Minibinder variants against an elongation factor G-binding protein zinc-finger domain

The target is the elongation factor G-binding protein C-terminal treble-clef zinc-finger domain-containing protein.

Target sequence: MQPITPQQIRSSFVNASRSETAKLTLPKDFDSLDWDGLDFLGWRDGKMPLRGYLVVPDAEGLTGVMLRAPEGGARKNRSVLCELCRDVFSKEDVLLWVARRAGQSGRDGNTVGTLICADFLCCGNVRKEPPANEINPDPSAVVLRQIEGLKDRTAQFLARVRAK

Starting binder sequence: SEEKKRIFLFYLKKLRSLLKNFDEDERPYVVYLLDQIKKYSKNKEQFFDVLIEVYEELKNYEKFKKYYKKMKKQR

Predicted starting complex, target first:
């Protein structure tokens, strides 16, 4: 993705108040992010570890979604497959991240949730090549399809957040 | 050991999750997961139980696909 500014990030959120976006903590090492390796920006808040964020490029600009993870629940019954990246290699925890719906629906208490890597390492995960073999002679083509799948599933999740 | 059992269950859960909405492009990942599950299986019988589960899931998927195509052609 193209580099984005803190102001672009804070103004992108469709499911958060101006007070909430003003208080969010940017990713650690924000000034040194490898933007070419990212299809979206995802991170946990440095001060509020159960708060997470996704900022996703789309045709009209950026769509940001504020997320909350449940306290302690997923650690007992470890969710093992991220719905966005579907990574099989990493032993990273996967959490149920929940977003308030955008608009009046969210103000009425409606939410949507999906399983996402605890530390939002999805973009790196899809770039890992599977083992080459007779049924997989082109690992780079598999990686490209996994990147497309990540973008599609992330867009689908954002559409659920925005749906009335 | 308890660690071996924990790793076996981790990979088994990941395999089951992958198969639930299986994409044919993900077949190399099924192979990788089966290799890990074999490595951490208690014995051959435990691994065979996993193979039977995978076969039934993939067989059901292919049967469904064949059935759907047949229904569309009979119109």
């Amino acid at each position: 993705m193209q580099p984005i500014t803190p102001q672009q990030i804070r103004s992108s959120f469709v499911n958060a108040s101006r007070s909430e976006t003003a208080k969010l903590t940017l990713p650690k090492d924000f000034d040194s992010l490898d933007w070419d390796g990212l299809d979206f920006l995802g991170w946990r808040d440095g001060k509020m570890p159960l708060r997470g964020y996704l900022v996703v490029p789309d045709a009209e600009g950026l769509t940001g979604v504020m997320l909350r993870a449940p306290e302690g629940g997923a650690r007992k019954n470890r969710s093992v497959l991220c719905e966005l990246c579907r990574d099989v290699f990493s032993k990273e925890d996967v959490l149920l991240w929940v977003a308030r719906r955008a608009g009046q629906s969210g103000r009425d208490g409606n939410t949507v949730g999906t399983l996402i890597c605890a530390d939002f390492l999805c973009c790196g995960n899809v770039r890992k090549e599977p083992p080459a073999n007779e049924i997989n002679p082109d690992p780079s083509a598999v990686v490209l399809r996994q990147i497309e799948g990540l973008k599609d599933r992330t867009a689908q999740f954002l559409a659920r957040v925005r749906a009335k | 050991s308890e660690e071996k059992k924990r790793i076996f269950l981790f990979y088994l859960k990941k395999l089951r999750s992958l198969l639930k909405n299986f994409d044919e492009d993900e077949r190399p990942y099924v192979v990788y997961l089966l290799d890990q599950i074999k490595k951490y299986s208690k014995n051959k019988e435990q691994f065979f139980d996993v193979l039977i589960e995978v076969y039934e899931e993939l067989k059901n998927y292919e049967k469904f696909k064949k059935y759907y195509k047949k229904m569309k052609k009979q119109r």

All structures and binding outcomes here are computed predictions, and none has been measured in an experiment.

What happens with phenylalanine in place of the binder's Tyr29?

Prediction: The mutation is expected to hurt. Tyr29, on helix 2, rests against the target's Val88, Phe89, Pro130, Val142 and Gln146. Phenylalanine lacks only the hydroxyl, but the variant cannot be placed reliably on the target, so contacts offer no explanation. The starting sequence remains the working design.

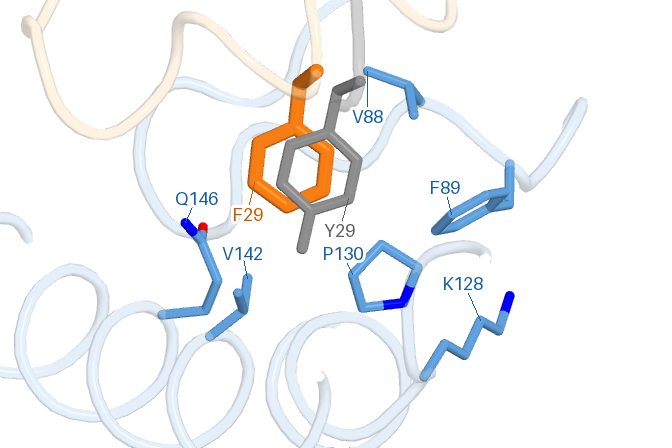
Phenylalanine (orange) in place of Tyr29 (gray), overlaid on the starting pose, with target residues in blue, including Val88, Phe89 and Pro130. Each close-up shows one of several predicted models, with close polar atoms joined by dashes; a bond that most other predictions lack is treated as absent in the text.

How does tryptophan fare in place of the binder's Lys14?

Prediction: It is strongly disfavored by the calculation. Lys14, on helix 1, hydrogen bonds to the target backbone at Val80, Asp87 and Ser90 and lies against Val80 and Val88. With tryptophan, no dependable binding arrangement emerges. A bulky, rigid ring probably cannot replace a flexible chain that presents a charged donor to backbone oxygens.

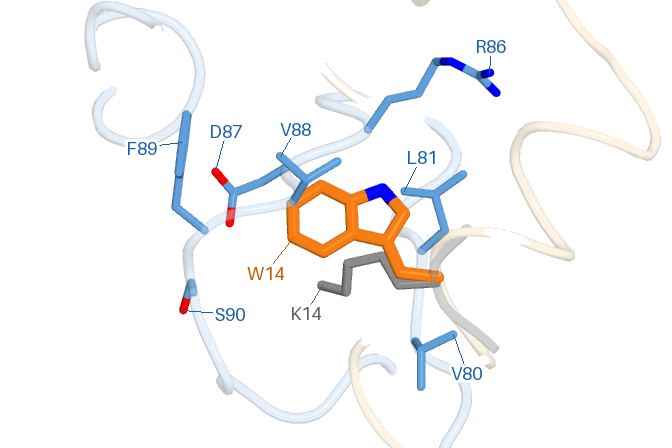
Tryptophan in place of Lys14, overlaid on the starting pose near the target's Val80, Asp87, Val88 and Ser90.

What about isoleucine in place of both Ser17 and Leu18 in the binder?

Prediction: The pair is a predicted loss. Both original helix 1 residues touch the target's Leu81, and Leu18 also meets Val88 and bonds through its backbone to Arg86. Isoleucine branches close to the backbone and may fit poorly here, but the variant's placement is uncertain and neither mutation can be blamed alone.

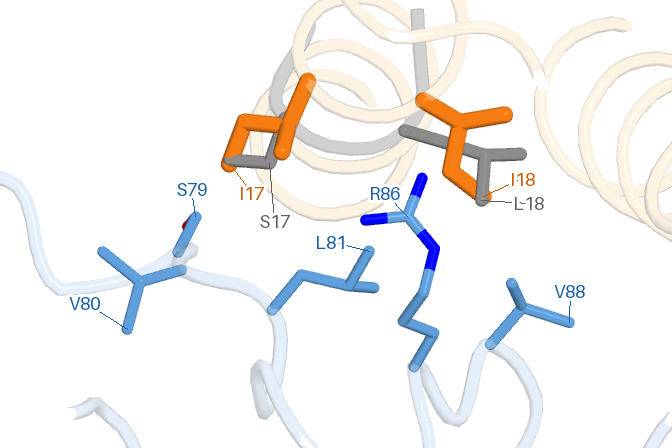
Isoleucines in place of Ser17 and Leu18, with the target's Leu81, Arg86 and Val88.

What does phenylalanine do in place of the binder's Lys14?

Prediction: The calculation disfavors it, though less severely than tryptophan. The modelled complex is again unreliable. Phenylalanine's side chain has no hydrogen bond donor, so it presumably forfeits lysine's bonds to the target backbone.

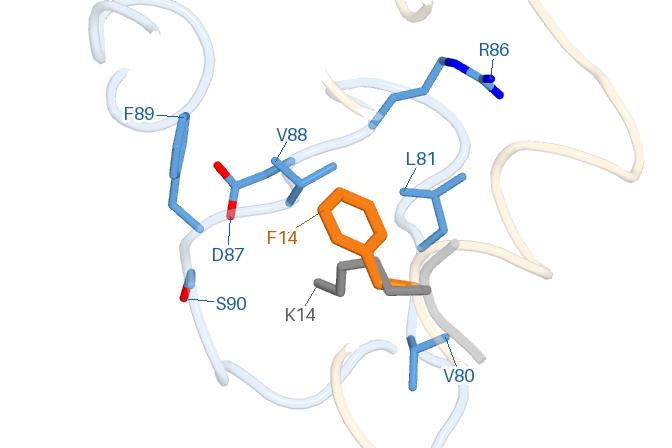
Phenylalanine in place of Lys14, overlaid on the starting pose beside the target's Val80, Asp87 and Ser90.

And asparagine in place of the binder's Lys14?

Prediction: This is also expected to hurt, and it yields no trustworthy pose. Asparagine can donate hydrogen bonds but is short and neutral. That suggests the target loop needs lysine's reach, its charge or both.

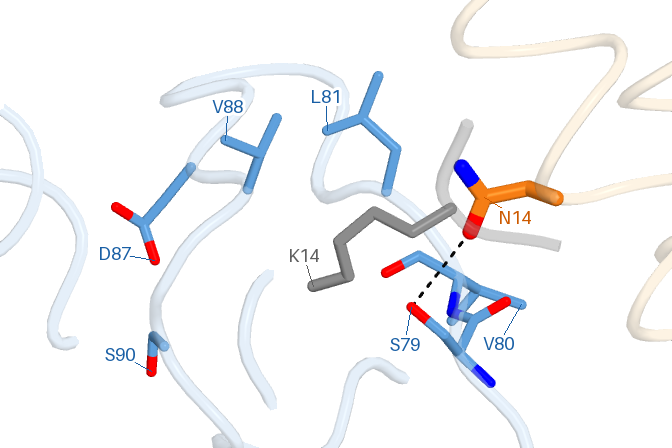
Asparagine in place of Lys14, with the target's Val80, Asp87 and Ser90.

What follows from glutamate in place of the binder's Ile7?

Prediction: The result is a large predicted gain, and this variant becomes the working design. Ile7, on helix 1, has no lasting contact with the target, whereas glutamate forms a salt bridge with the target's Lys91. Nearby, binder Phe10 picks up the target's Arg78 and Ser79, and binder Lys13 picks up Ser79, while binder Lys14 stops packing against Val80. The new charge pair plausibly anchors this end of the helix.

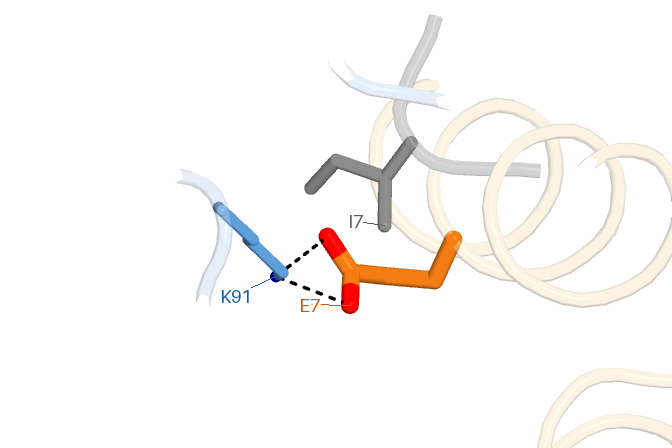
Glutamate in place of Ile7, with the target's Lys91.

How does the binder respond to leucine in place of Tyr32 and histidine in place of Lys63?

Prediction: Together they are disfavored by the calculation. Tyr32, on helix 2, covers the target's Val88, Phe89 and Pro131, while leucine reaches only Pro130. On helix 4, histidine keeps lysine's hydrogen bond to the target's Glu134 backbone and its contact with Ile135. Binder Leu18 gains contact with Val88. Losing the broad aromatic ring is the likelier cause, although that mutation is not tested alone.

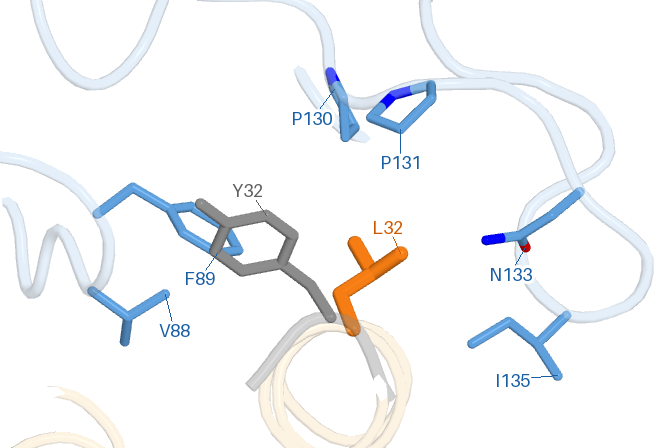
Leucine in place of Tyr32, with the target's Val88, Phe89, Pro130 and Pro131.

What is the effect of glutamine in place of the binder's Lys13?

Prediction: Computed binding is about the same, and lysine stays. Either side chain leans from helix 1 onto the target's Ser79, so this contact does not appear to need a positive charge.

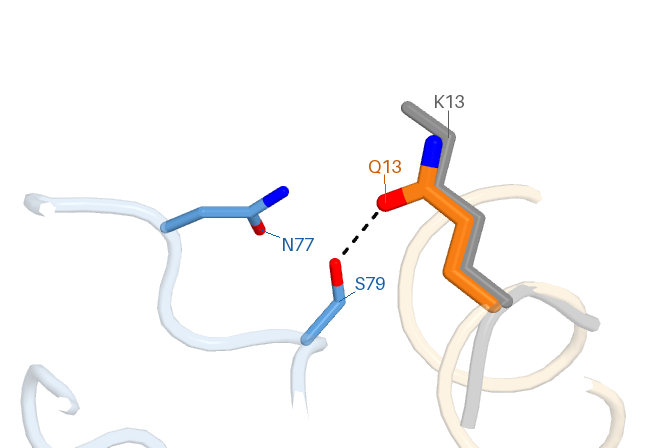
Glutamine in place of Lys13, with the target's Asn77 and Ser79.

What if the binder has alanine in place of Lys63?

Prediction: The calculation is indifferent, and the mutation is not kept. Alanine still touches the target's Ile135 but gives up the hydrogen bond to the Glu134 backbone, and binder Pro28 loses contact with the target's Val142. That bond seems dispensable, which adds to the suspicion that replacing Tyr32 drives the earlier paired loss.

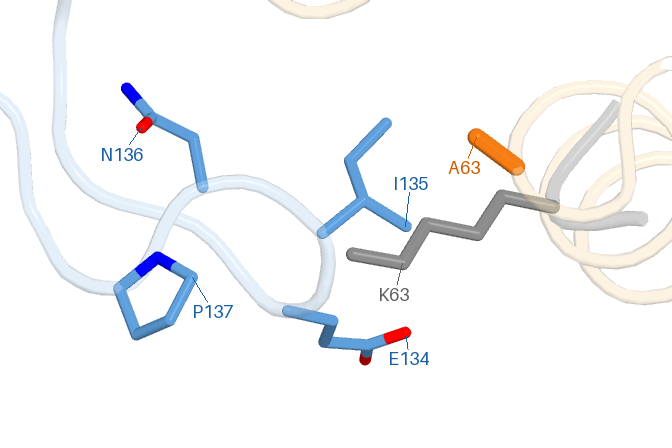
Alanine in place of Lys63, with the target's Glu134 and Ile135.

How does arginine fare in place of the binder's Lys14?

Prediction: No real change is expected, so the working design retains lysine. There, lysine bonds to the target backbone at Arg78, Val80 and Asp87. Arginine bonds at Arg78, Val88 and Ser90 and trades packing on Ser79 for Leu81. A salt bridge also appears between binder Lys70 and target Glu134. Of the replacements tried here, only this long, positive donor holds level, which suggests those are the properties that matter.

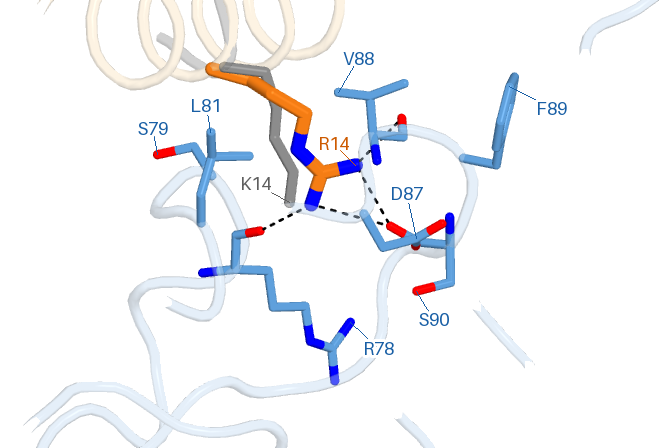
Arginine in place of Lys14, with the target's Arg78, Leu81, Val88 and Ser90.

What comes of histidine in place of the binder's Ser17?

Prediction: It makes little predicted difference and is not carried forward. Serine touches only the target's Leu81. Histidine adds contact with Val80 and hydrogen bonds to Glu83 and the Leu81 backbone. Meanwhile, binder Lys14 exchanges its bond to the target's Val80 for bonds to Ser79 and Ser90. Additional contacts do not necessarily improve predicted binding.

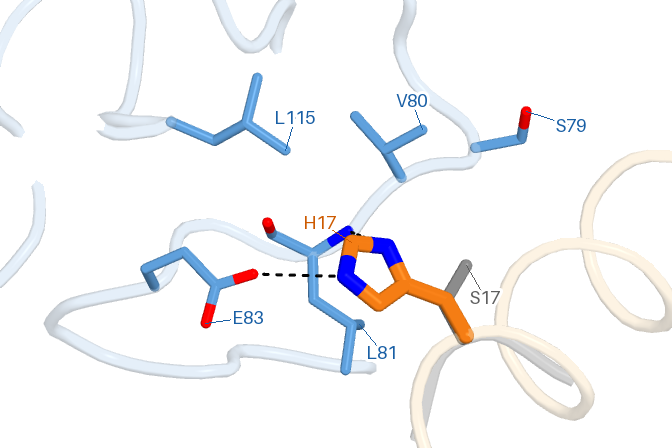
Histidine in place of Ser17, with the target's Val80, Leu81 and Glu83.

What about isoleucine in place of the binder's Val31?

Prediction: The mutation is roughly neutral in the calculation, and valine stays. Both residues sit on helix 2 against the target's Ile135, and the extra carbon finds no new partner.

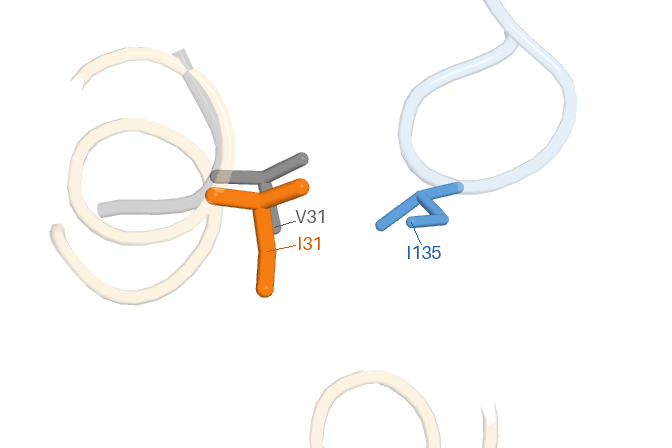
Isoleucine in place of Val31, with the target's Ile135.

What happens with glutamate in place of the binder's Lys20 and phenylalanine in place of its Tyr29?

Prediction: The pair is favored by the calculation, and both mutations enter the working design. The contacts do not show why. Loop position 20 has no stable target partner before or after, and phenylalanine meets the same largely nonpolar patch as tyrosine. Phenylalanine alone is a predicted loss in the starting sequence, so the gain could come from Glu20, from the combination, or from a different response now that Glu7 is present.

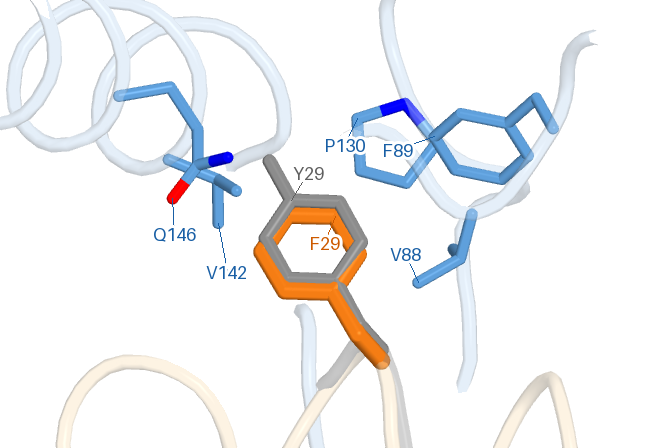
Phenylalanine in place of Tyr29, with the target's Val88, Phe89, Pro130, Val142 and Gln146.

What does glutamate do in place of the binder's Asp25?

Prediction: Modelled binding holds about level, and aspartate is retained. Asp25, on helix 2, already lies against the target's Arg145, and the longer glutamate adds a salt bridge to it. Aspartate makes that bridge in the starting design, so either acid can probably serve.

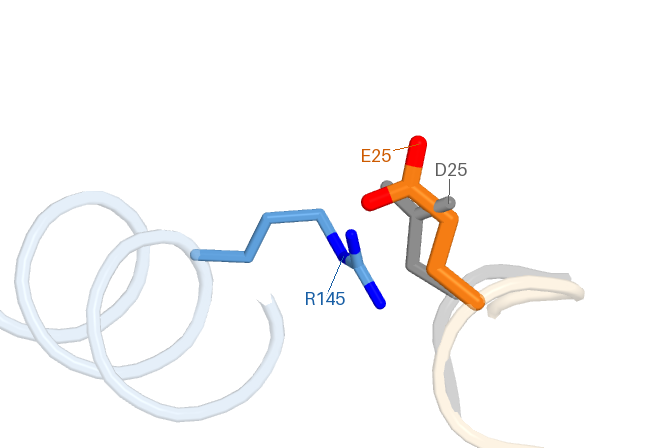
Glutamate in place of Asp25, with the target's Arg145.

How does the binder fare with tyrosine in place of Leu18 and glutamate in place of Phe29?

Prediction: This variant is expected to hurt. Tyrosine keeps leucine's contacts and adds packing against the target's Arg86 and Val88. Glutamate holds on to Val88 and Phe89 and forms a salt bridge with Arg145, but loses the target's Pro130, Val142 and Gln146. A charge pair may be poor compensation for taking a ring out of a nonpolar patch, though the tyrosine could also contribute.

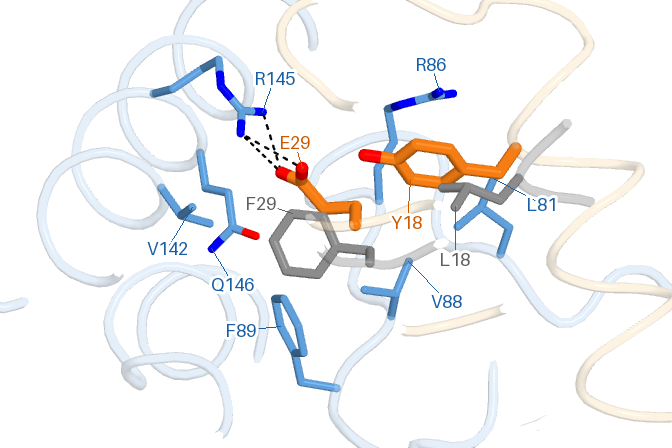
Tyrosine in place of Leu18 and glutamate in place of Phe29, with the target's Leu81, Arg86, Val88, Phe89 and Arg145.

What if the binder carries glycine in place of Lys13 and tyrosine in place of Phe29?

Prediction: The combination is a predicted loss. Glycine hardly reaches the target's Ser79, although binder Lys14 gains a backbone hydrogen bond to it. Tyrosine keeps the same partners as phenylalanine. Glycine may cost both packing and helix stability, but its effect cannot be separated from that of the restored hydroxyl.

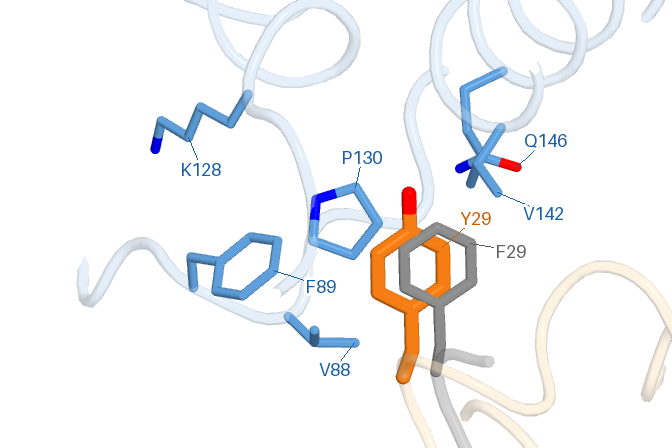
Tyrosine in place of Phe29, with the target's Val88, Phe89, Pro130, Val142 and Gln146.

What is the effect of leucine in place of the binder's Arg27?

Prediction: Leucine is expected to help and joins the working design. Arg27, on helix 2, has no persistent target contact in the preceding working design, whereas leucine settles against the target's Ile135. Binder Leu18 gains the target's Val88, binder Pro28 gains Pro130, and a backbone hydrogen bond to the target's Arg86 passes from binder Asn21 to Glu20. A nonpolar side chain probably suits Ile135 better than a charged one.

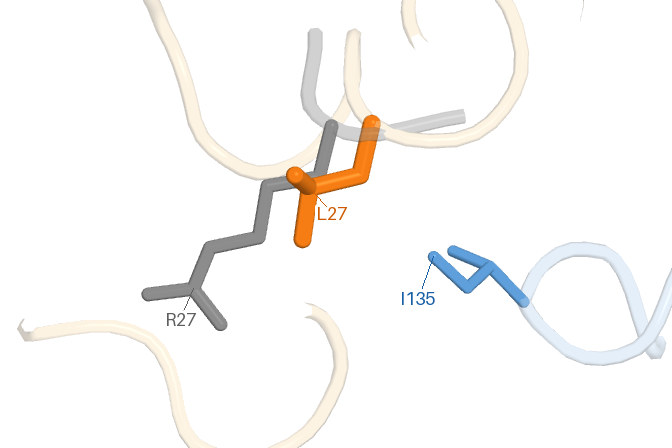
Leucine in place of Arg27, with the target's Ile135.

Which design comes out best overall?

It is the one with glutamate in place of Ile7 and of Lys20, leucine in place of Arg27 and phenylalanine in place of Tyr29, a large predicted gain over the start.

Final binder sequence: SEEKKREFLFYLKKLRSLLENFDEDELPFVVYLLDQIKKYSKNKEQFFDVLIEVYEELKNYEKFKKYYKKMKKQR

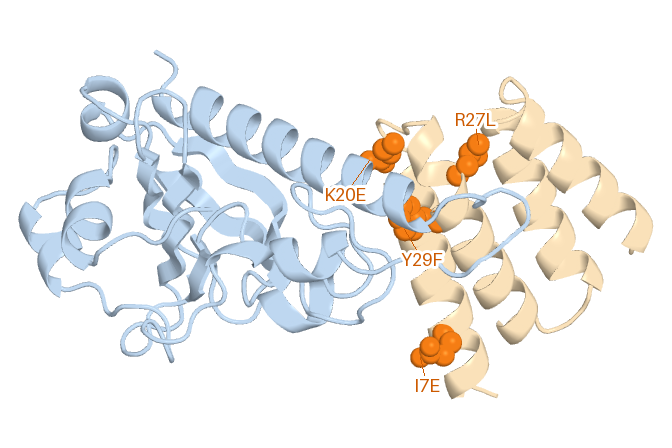
The whole final complex, with the target pale blue, the binder pale orange and the side chains that differ from the start as orange spheres.

What does this target want from a binder?

On binder helix 1, the predictions favor an acid at position 7 to pair with the target's Lys91, and a long, positive donor at 14, lysine or arginine, to bond with the target's loop backbone. Around them, binder Phe10 and Leu18 supply packing, while position 13 tolerates glutamine and 17 tolerates histidine.

On binder helix 2, they favor nonpolar coverage: aromatic rings at 29 and 32 over the target's Val88, Phe89 and nearby prolines, and leucine at 27 with valine or isoleucine at 31 against the target's Ile135. Binder acids at 25 and 26 pair with the target's Arg145 and Arg86. On helix 4, Lys70 bridges to the target's Glu134, while Lys63 appears dispensable.

The predictions argue most directly against an aromatic or short neutral residue at binder position 14. Paired mutations give less certain warnings against removing the ring at 29 or 32, putting glycine at 13, or placing isoleucine at both 17 and 18.